User: The target is the iron donor protein CyaY from Rhodospirillaceae.

Target sequence: MSLDENRFITLADQLIERIADAVEDNLETADADIQSGILTITVPGLGQYVINKHTPNREIWVSSPKSGAYHFAHRDGAWVSTRDAAVVLAPLLSAELGVAV

Starting binder: MSEREEFERAFEFFFAAFLPFALRRGVDEEKVRREYEELRERLKGKPPEERFWEMFEVHERLVDEVKAEAARRAQ

Predicted starting complex, target first:
């Protein structure tokens, strides 16, 4: 783990807030709420996403009601799945939600 | 909101996310509920952050198991 903790927290918090704002701006039927650092996105007809930091691993953990669970690590300005480098967080959510996040 | 209430809310969110996913793939609802109740009991007394991360890890394992089973059926 080469990313220092404070930098990770800054980047992860920026991402989480950006996702919440994008959902509120672009997906009128959904509700995005951040409580205790955990982002929950409730989408009628689809279910609930849960997005949180895992600081020890420098990862963002995502539960999707549509496709399951992911661990994302920061690589070159993007958040990339640790299990599948073809999976990038923002494109994944954008495709599942049908709006740009 | 108390730590207990935050934990129960997070637990309910994971359960609510996983149960429909599992049922669509043929997993027995009673099995899912049993796994989650056992998890709830195991996490009592752990720090709040560790409870959340452990809940997520179990949720992830169960998702992986459901996906693997579905893949075997499709062969």
């Amino acid at each position: 783990m080469s990313l220092d903790e404070n930098r990770f927290i800054t980047l992860a918090d920026q991402l989480i807030e950006r996702i919440a704002d994008a959902v509120e701006d672009n997906l009128e039927t959904a509700d995005a709420d951040i409580q205790s650092g955990i982002l929950t996105i409730t989408v009628p007809g689809l279910g609930q996403y849960v997005i949180n930091k895992h600081t020890p691993n420098r990862e963002i953990w995502v539960s999707s009601p549509k496709s399951g669970a992911y661990h994302f690590a920061h690589r070159d300005g993007a958040w990339v799945s640790t299990r599948d480098a073809a999976v990038v967080l923002a494109p994944l959510l954008s495709a599942e939600l049908g709006v740009a996040v | 909101m108390s730590e207990r209430e935050e934990f129960e809310r997070a637990f309910e969110f994971f359960f609510a996310a996983f149960l429909p996913f599992a049922l669509r793939r043929g997993v027995d609802e009673e099995k899912v509920r049993r796994e989650y109740e056992e998890l709830r009991e195991r996490l009592k007394g752990k720090p709040p952050e560790e409870r959340f991360w452990e809940m997520f890890e179990v949720h992830e394992r169960l998702v992986d198991e459901v996906k693997a089973e579905a893949a075997r059926r499709a062969q």

Reply: All structures and binding effects here are computed, not measured.

User: I'm thinking about A10Q+F56W for the binder. Worth it?

Reply: Probably, yes. A gain in binding is predicted. On helix 1, Q10 reaches target I38, which alanine does not. On helix 3, W56 keeps target W61 and V62, trading S63 and A69 for V50 and N52. Larger side chains may fill this strand surface better, though neither edit can be credited alone. Both enter the parent sequence.

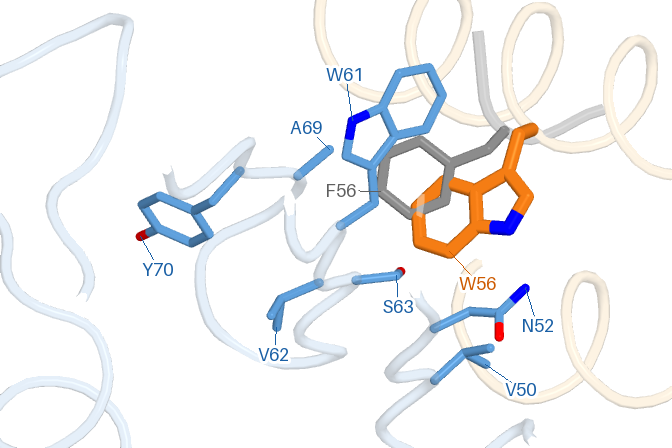
F56W near target V50, N52 and W61, with the old side chain gray, the new one orange and target residues blue. Here and below, any dashes link polar atoms that lie close in one sampled model; the text goes by what most predictions agree on, which may be fewer bonds.

User: Would E6D+E60Q be considered affinity-maturing?

Reply: No, predicted affinity erodes, and the design has no reliable placement. In the parent, binder E6 hydrogen-bonds to target S36, while binder E60 meets target A69 and H71 and forms a salt bridge with R83. Losing that charge may hurt, but the edits are not separated.

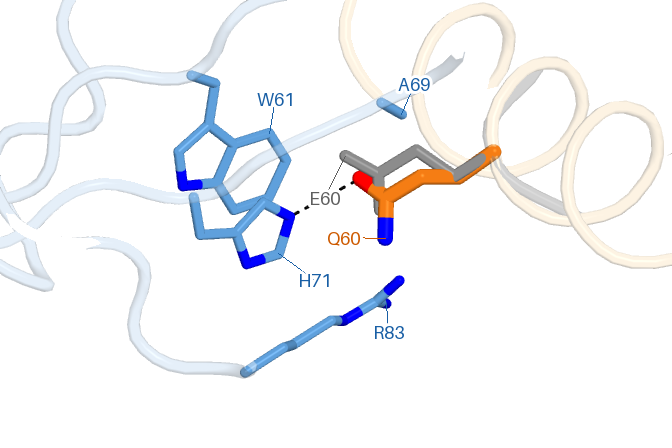
E60Q with target A69, H71 and R83.

User: Statement: W53Y would impair recognition of the target. True?

Reply: True, recognition is predicted to suffer. Binder W53 lies against target H54 and W61, whereas tyrosine keeps only H54. The broader tryptophan ring probably covers this aromatic patch better.

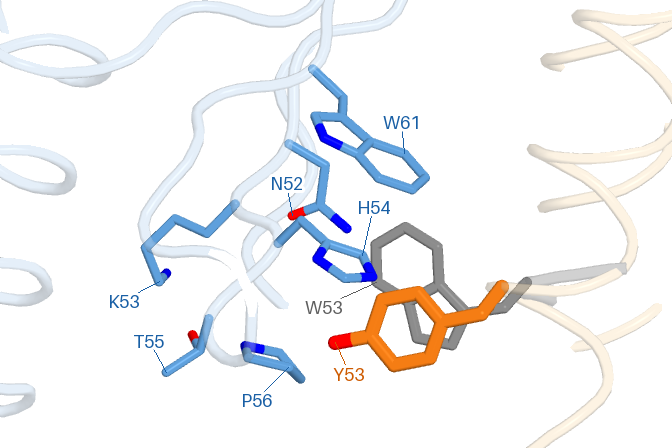
W53Y with target H54 and W61.

User: How does binding shift, if at all, with R9F+F52E?

Reply: Predicted binding shifts sharply downward, leaving no trustworthy pose. In the parent, binder R9 rests on target Q35, and binder F52 on target I38 and N52. A charge beside nonpolar I38 is plausibly costly, though R9F may contribute too.

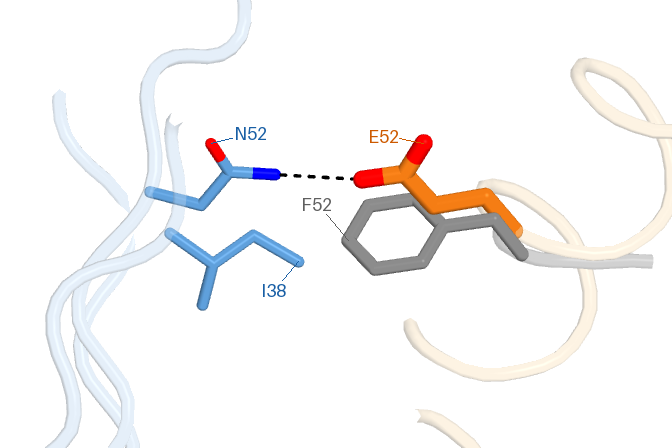
F52E with target I38 and N52.

User: Is F13A worth making?

Reply: Probably, yes. A large gain is predicted. Binder F13 sits on target T40, while alanine only grazes T40, Q48 and V50. Binder A16 now makes a backbone-to-backbone hydrogen bond with target Q48, and binder F14 and P20 gain target V50 and L46, respectively. Some contacts elsewhere go, but removing the ring seems to let helix 1 settle against the strands. F13A joins the parent sequence.

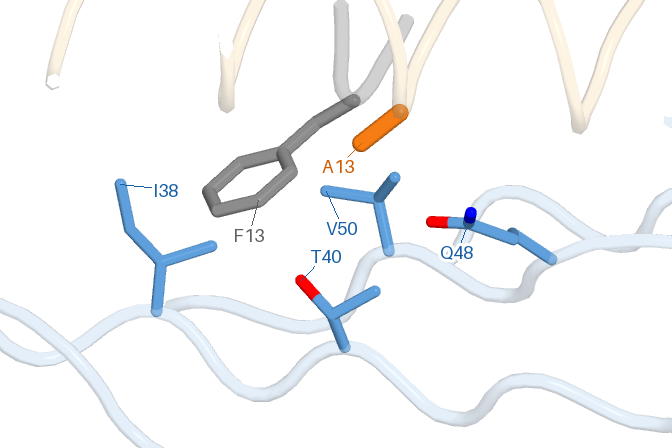
F13A with target T40, Q48 and V50.

User: Would F14L+H59L mature affinity?

Reply: No, modelled affinity falls steeply. Binder L14 still touches target V50, but L59 loses the histidine's hydrogen bond and packing with target S63. The backbone bond from binder A16 to target Q48 also disappears. Leucine cannot pair with a serine hydroxyl, yet either edit could be responsible.

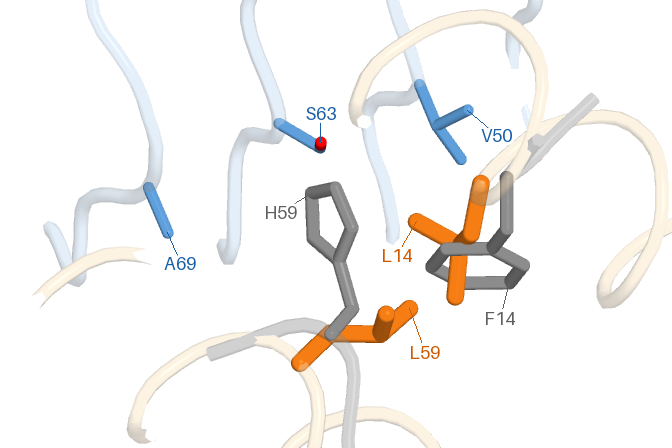
F14L and H59L with target V50, S63 and A69.

User: Statement: W53Y would impair recognition now that the parent carries F13A. True?

Reply: True, the prediction is again worse. This time tyrosine keeps both target H54 and W61 and adds a hydrogen bond to the K53 backbone, while binder K67 loses its bond to target S67. These contacts do not readily explain the drop, though a preference for the larger ring fits both results.

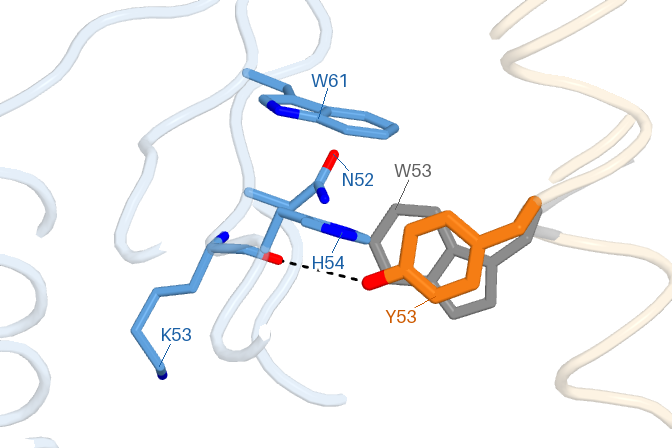
W53Y with target K53, H54 and W61.

User: Can you tell me how binding shifts with W53V+W56I?

Reply: It is predicted to shift far downward. Binder V53 loses target H54 and W61. Binder I56 keeps only target W61, giving up V62, S63 and the packing and hydrogen bond with N52. The backbone bond to target Q48 goes too. Short, branched side chains probably cannot span the surface that the tryptophans cover together.

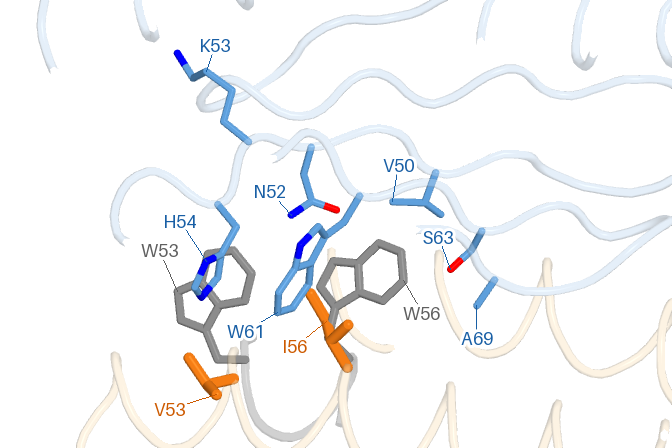
W53V and W56I with target N52, H54, W61 and S63.

User: I'm considering F14L+E57M. Worth it?

Reply: Probably not; a large loss of binding is predicted. Binder L14 stays on target V50, and M57 reaches target W61, where glutamate has no lasting contact. However, the hydrogen bonds from binder A16 to target Q48 and from binder W56 to target N52 vanish. Both designs containing F14L fare badly, which casts suspicion on it.

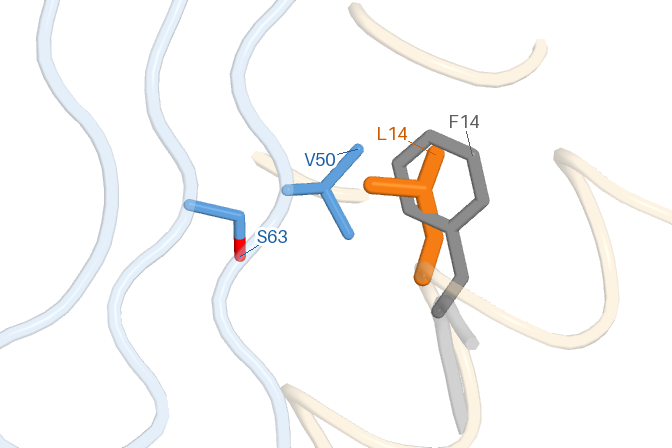
F14L with target V50 and S63.

User: Does P20H count as an affinity-maturing edit?

Reply: No, it greatly erodes predicted affinity. Binder P20 nestles against target L46 and P65. Histidine keeps L46 but exchanges P65 for G47, and the backbone bond to target Q48 is lost. Proline's compact ring may suit this nonpolar spot, or shape helix 1 to fit.

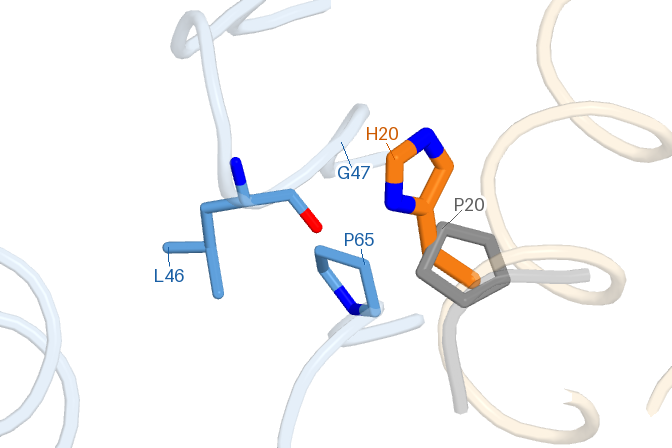
P20H with target L46, G47 and P65.

User: Statement: F21H would impair recognition. True?

Reply: True, and severely in the prediction. Binder F21 lies along target P65, S67 and G68. Histidine hydrogen-bonds to the target backbone at S64 and P65 and gains K66, but leaves G68. Binder P20 loses its packing, and binder A16 its bond to target Q48. The polar ring may pull the helix out of position.

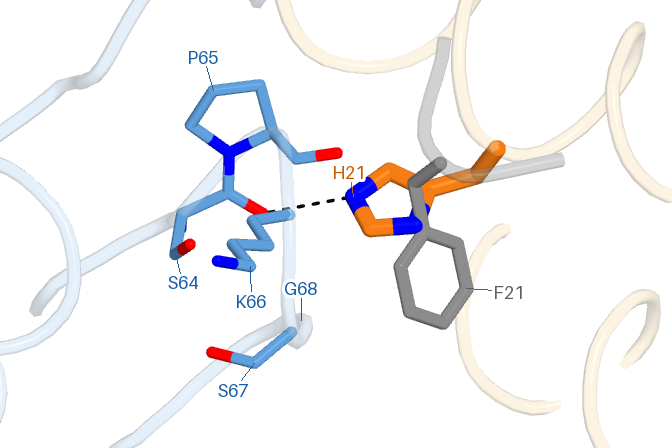
F21H with target S64, P65, K66, S67 and G68.

User: How does binding shift with E57M alone?

Reply: It shows essentially no predicted shift. Neither glutamate nor methionine holds a steady contact with the target here. This points to F14L as the likely problem in F14L+E57M, although contact with target V50 survives that edit. The parent keeps E57.

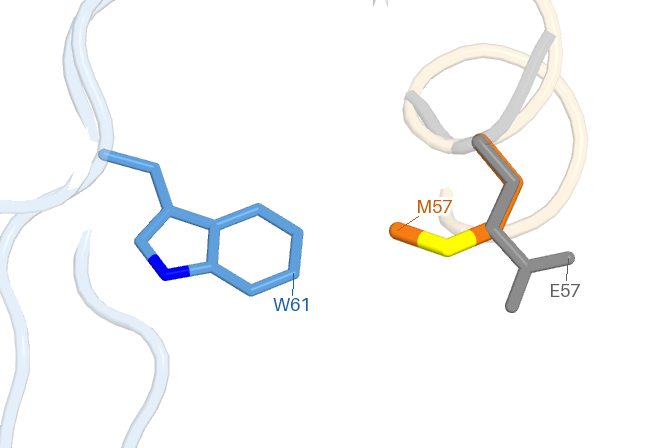
E57M with target W61.

User: What about E6S for the binder? Worth it?

Reply: Not for binding; little change is expected. Serine gives up binder E6's hydrogen bond to target S36. That bond lies at the edge of the interface, where water can probably replace it. E6 stays.

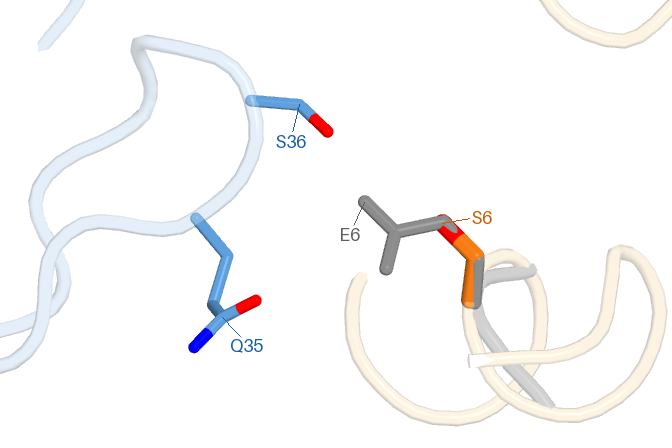
E6S with target Q35 and S36.

User: Would A17S be considered affinity-maturing?

Reply: Yes, predicted affinity improves. Binder A17 only brushes the target, while serine hydrogen-bonds to the target's Q48 backbone and to S63. A small hydroxyl seems to satisfy these polar groups without crowding them, outweighing the lost contacts of binder F14 with target V50 and binder K67 with target S67. A17S enters the parent sequence.

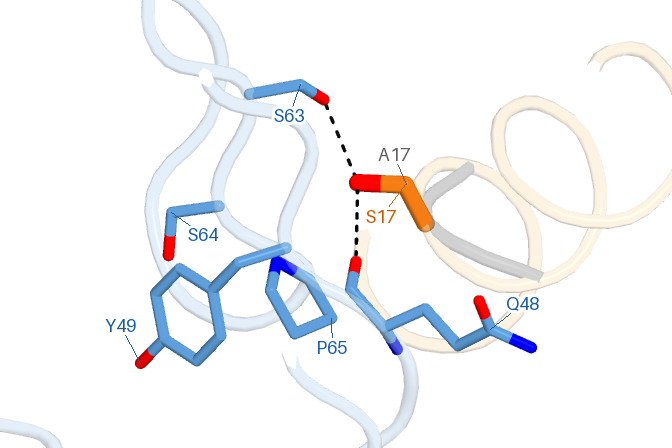
A17S with target Q48, S63, S64 and P65.

User: Statement: F52N would impair recognition. True?

Reply: True, weaker recognition is predicted. Asparagine hardly reaches target I38 and N52, which phenylalanine covers, and binder W56 loses its hydrogen bond to target N52. Together with R9F+F52E, this suggests that binder position 52 needs nonpolar bulk.

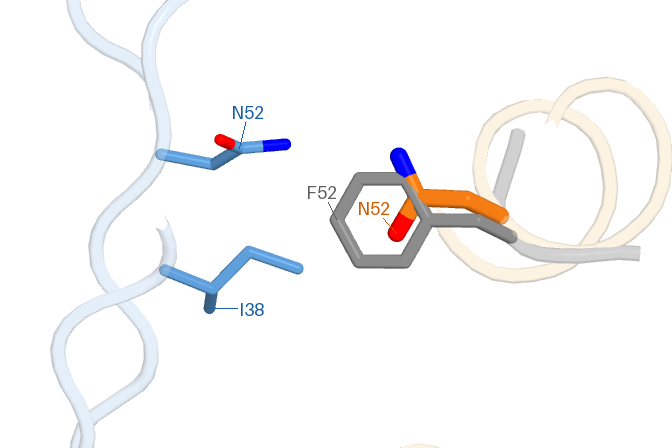
F52N with target I38 and N52.

User: Does binding shift with E6A?

Reply: Not appreciably, by the prediction. Like serine, alanine drops the hydrogen bond to target S36, so that bond looks dispensable and the edit is not kept. This makes E60Q the likelier cause of the loss with E6D+E60Q, without proving it.

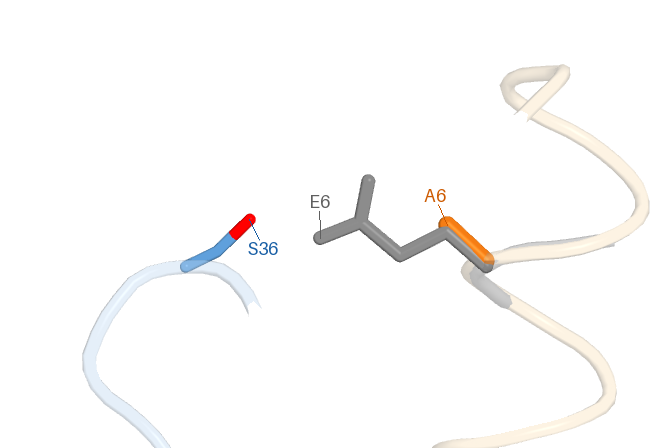
E6A with target S36.

User: I'm thinking about E60D+K67A. Worth it?

Reply: Not for binding; about the same result is expected. Binder D60 keeps the hydrogen bond to target H71 but loses the packing on A69 and H71 and the salt bridge to R83. Binder D64 pairs with target R83 instead, which may compensate. K67A removes only a glancing contact with target S67. Neither edit is kept.

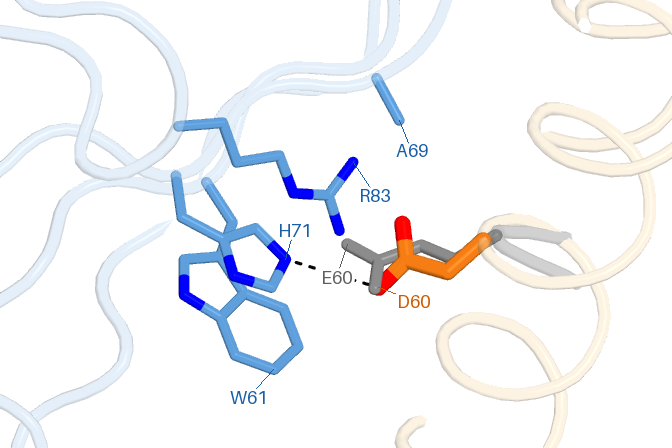
E60D with target A69, H71 and R83.

User: Which design is best overall?

Reply: The one carrying A10Q+F13A+A17S+F56W. It is predicted to bind far better than the starting binder, with a confidently modelled interface.

Its sequence is: MSEREEFERQFEAFFASFLPFALRRGVDEEKVRREYEELRERLKGKPPEERFWEMWEVHERLVDEVKAEAARRAQ

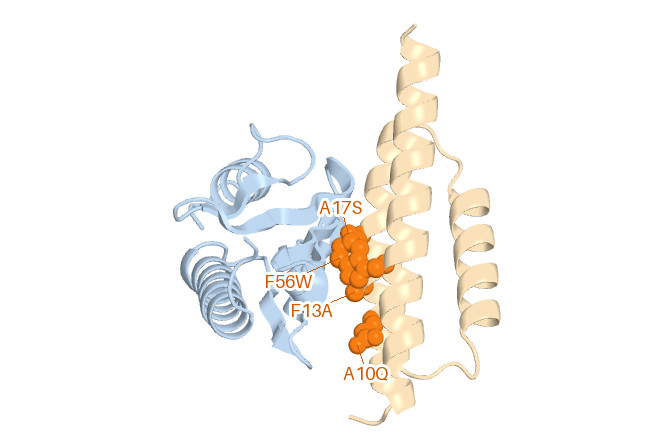
The final complex, with the target pale blue, the binder pale orange and side chains that differ from the start as orange spheres.

User: What does this target want from a binder?

Reply: On binder helix 1, the predictions favor small residues facing the strands: alanine at 13 and serine at 17, which bonds to target Q48 and S63. They also favor binder P20 and F21 against the target's P65 loop, and phenylalanine over leucine at binder position 14.

On helix 3, they favor large aromatics: binder F52 over target I38, binder W53 on target H54 and W61, and binder W56 across target N52 and W61. Support for W56, as for binder Q10 and H59, comes only from paired edits. An acidic residue near target H71 and R83 looks useful, while binder positions 6, 57 and 67 tolerate the substitutions tried.

The predictions argue against bulk at binder position 13, histidine at 20 or 21, polar residues at 52 and smaller side chains at 53. They also discourage disturbing the backbone bond between binder A16 and target Q48, whose loss repeatedly accompanies large drops in predicted binding.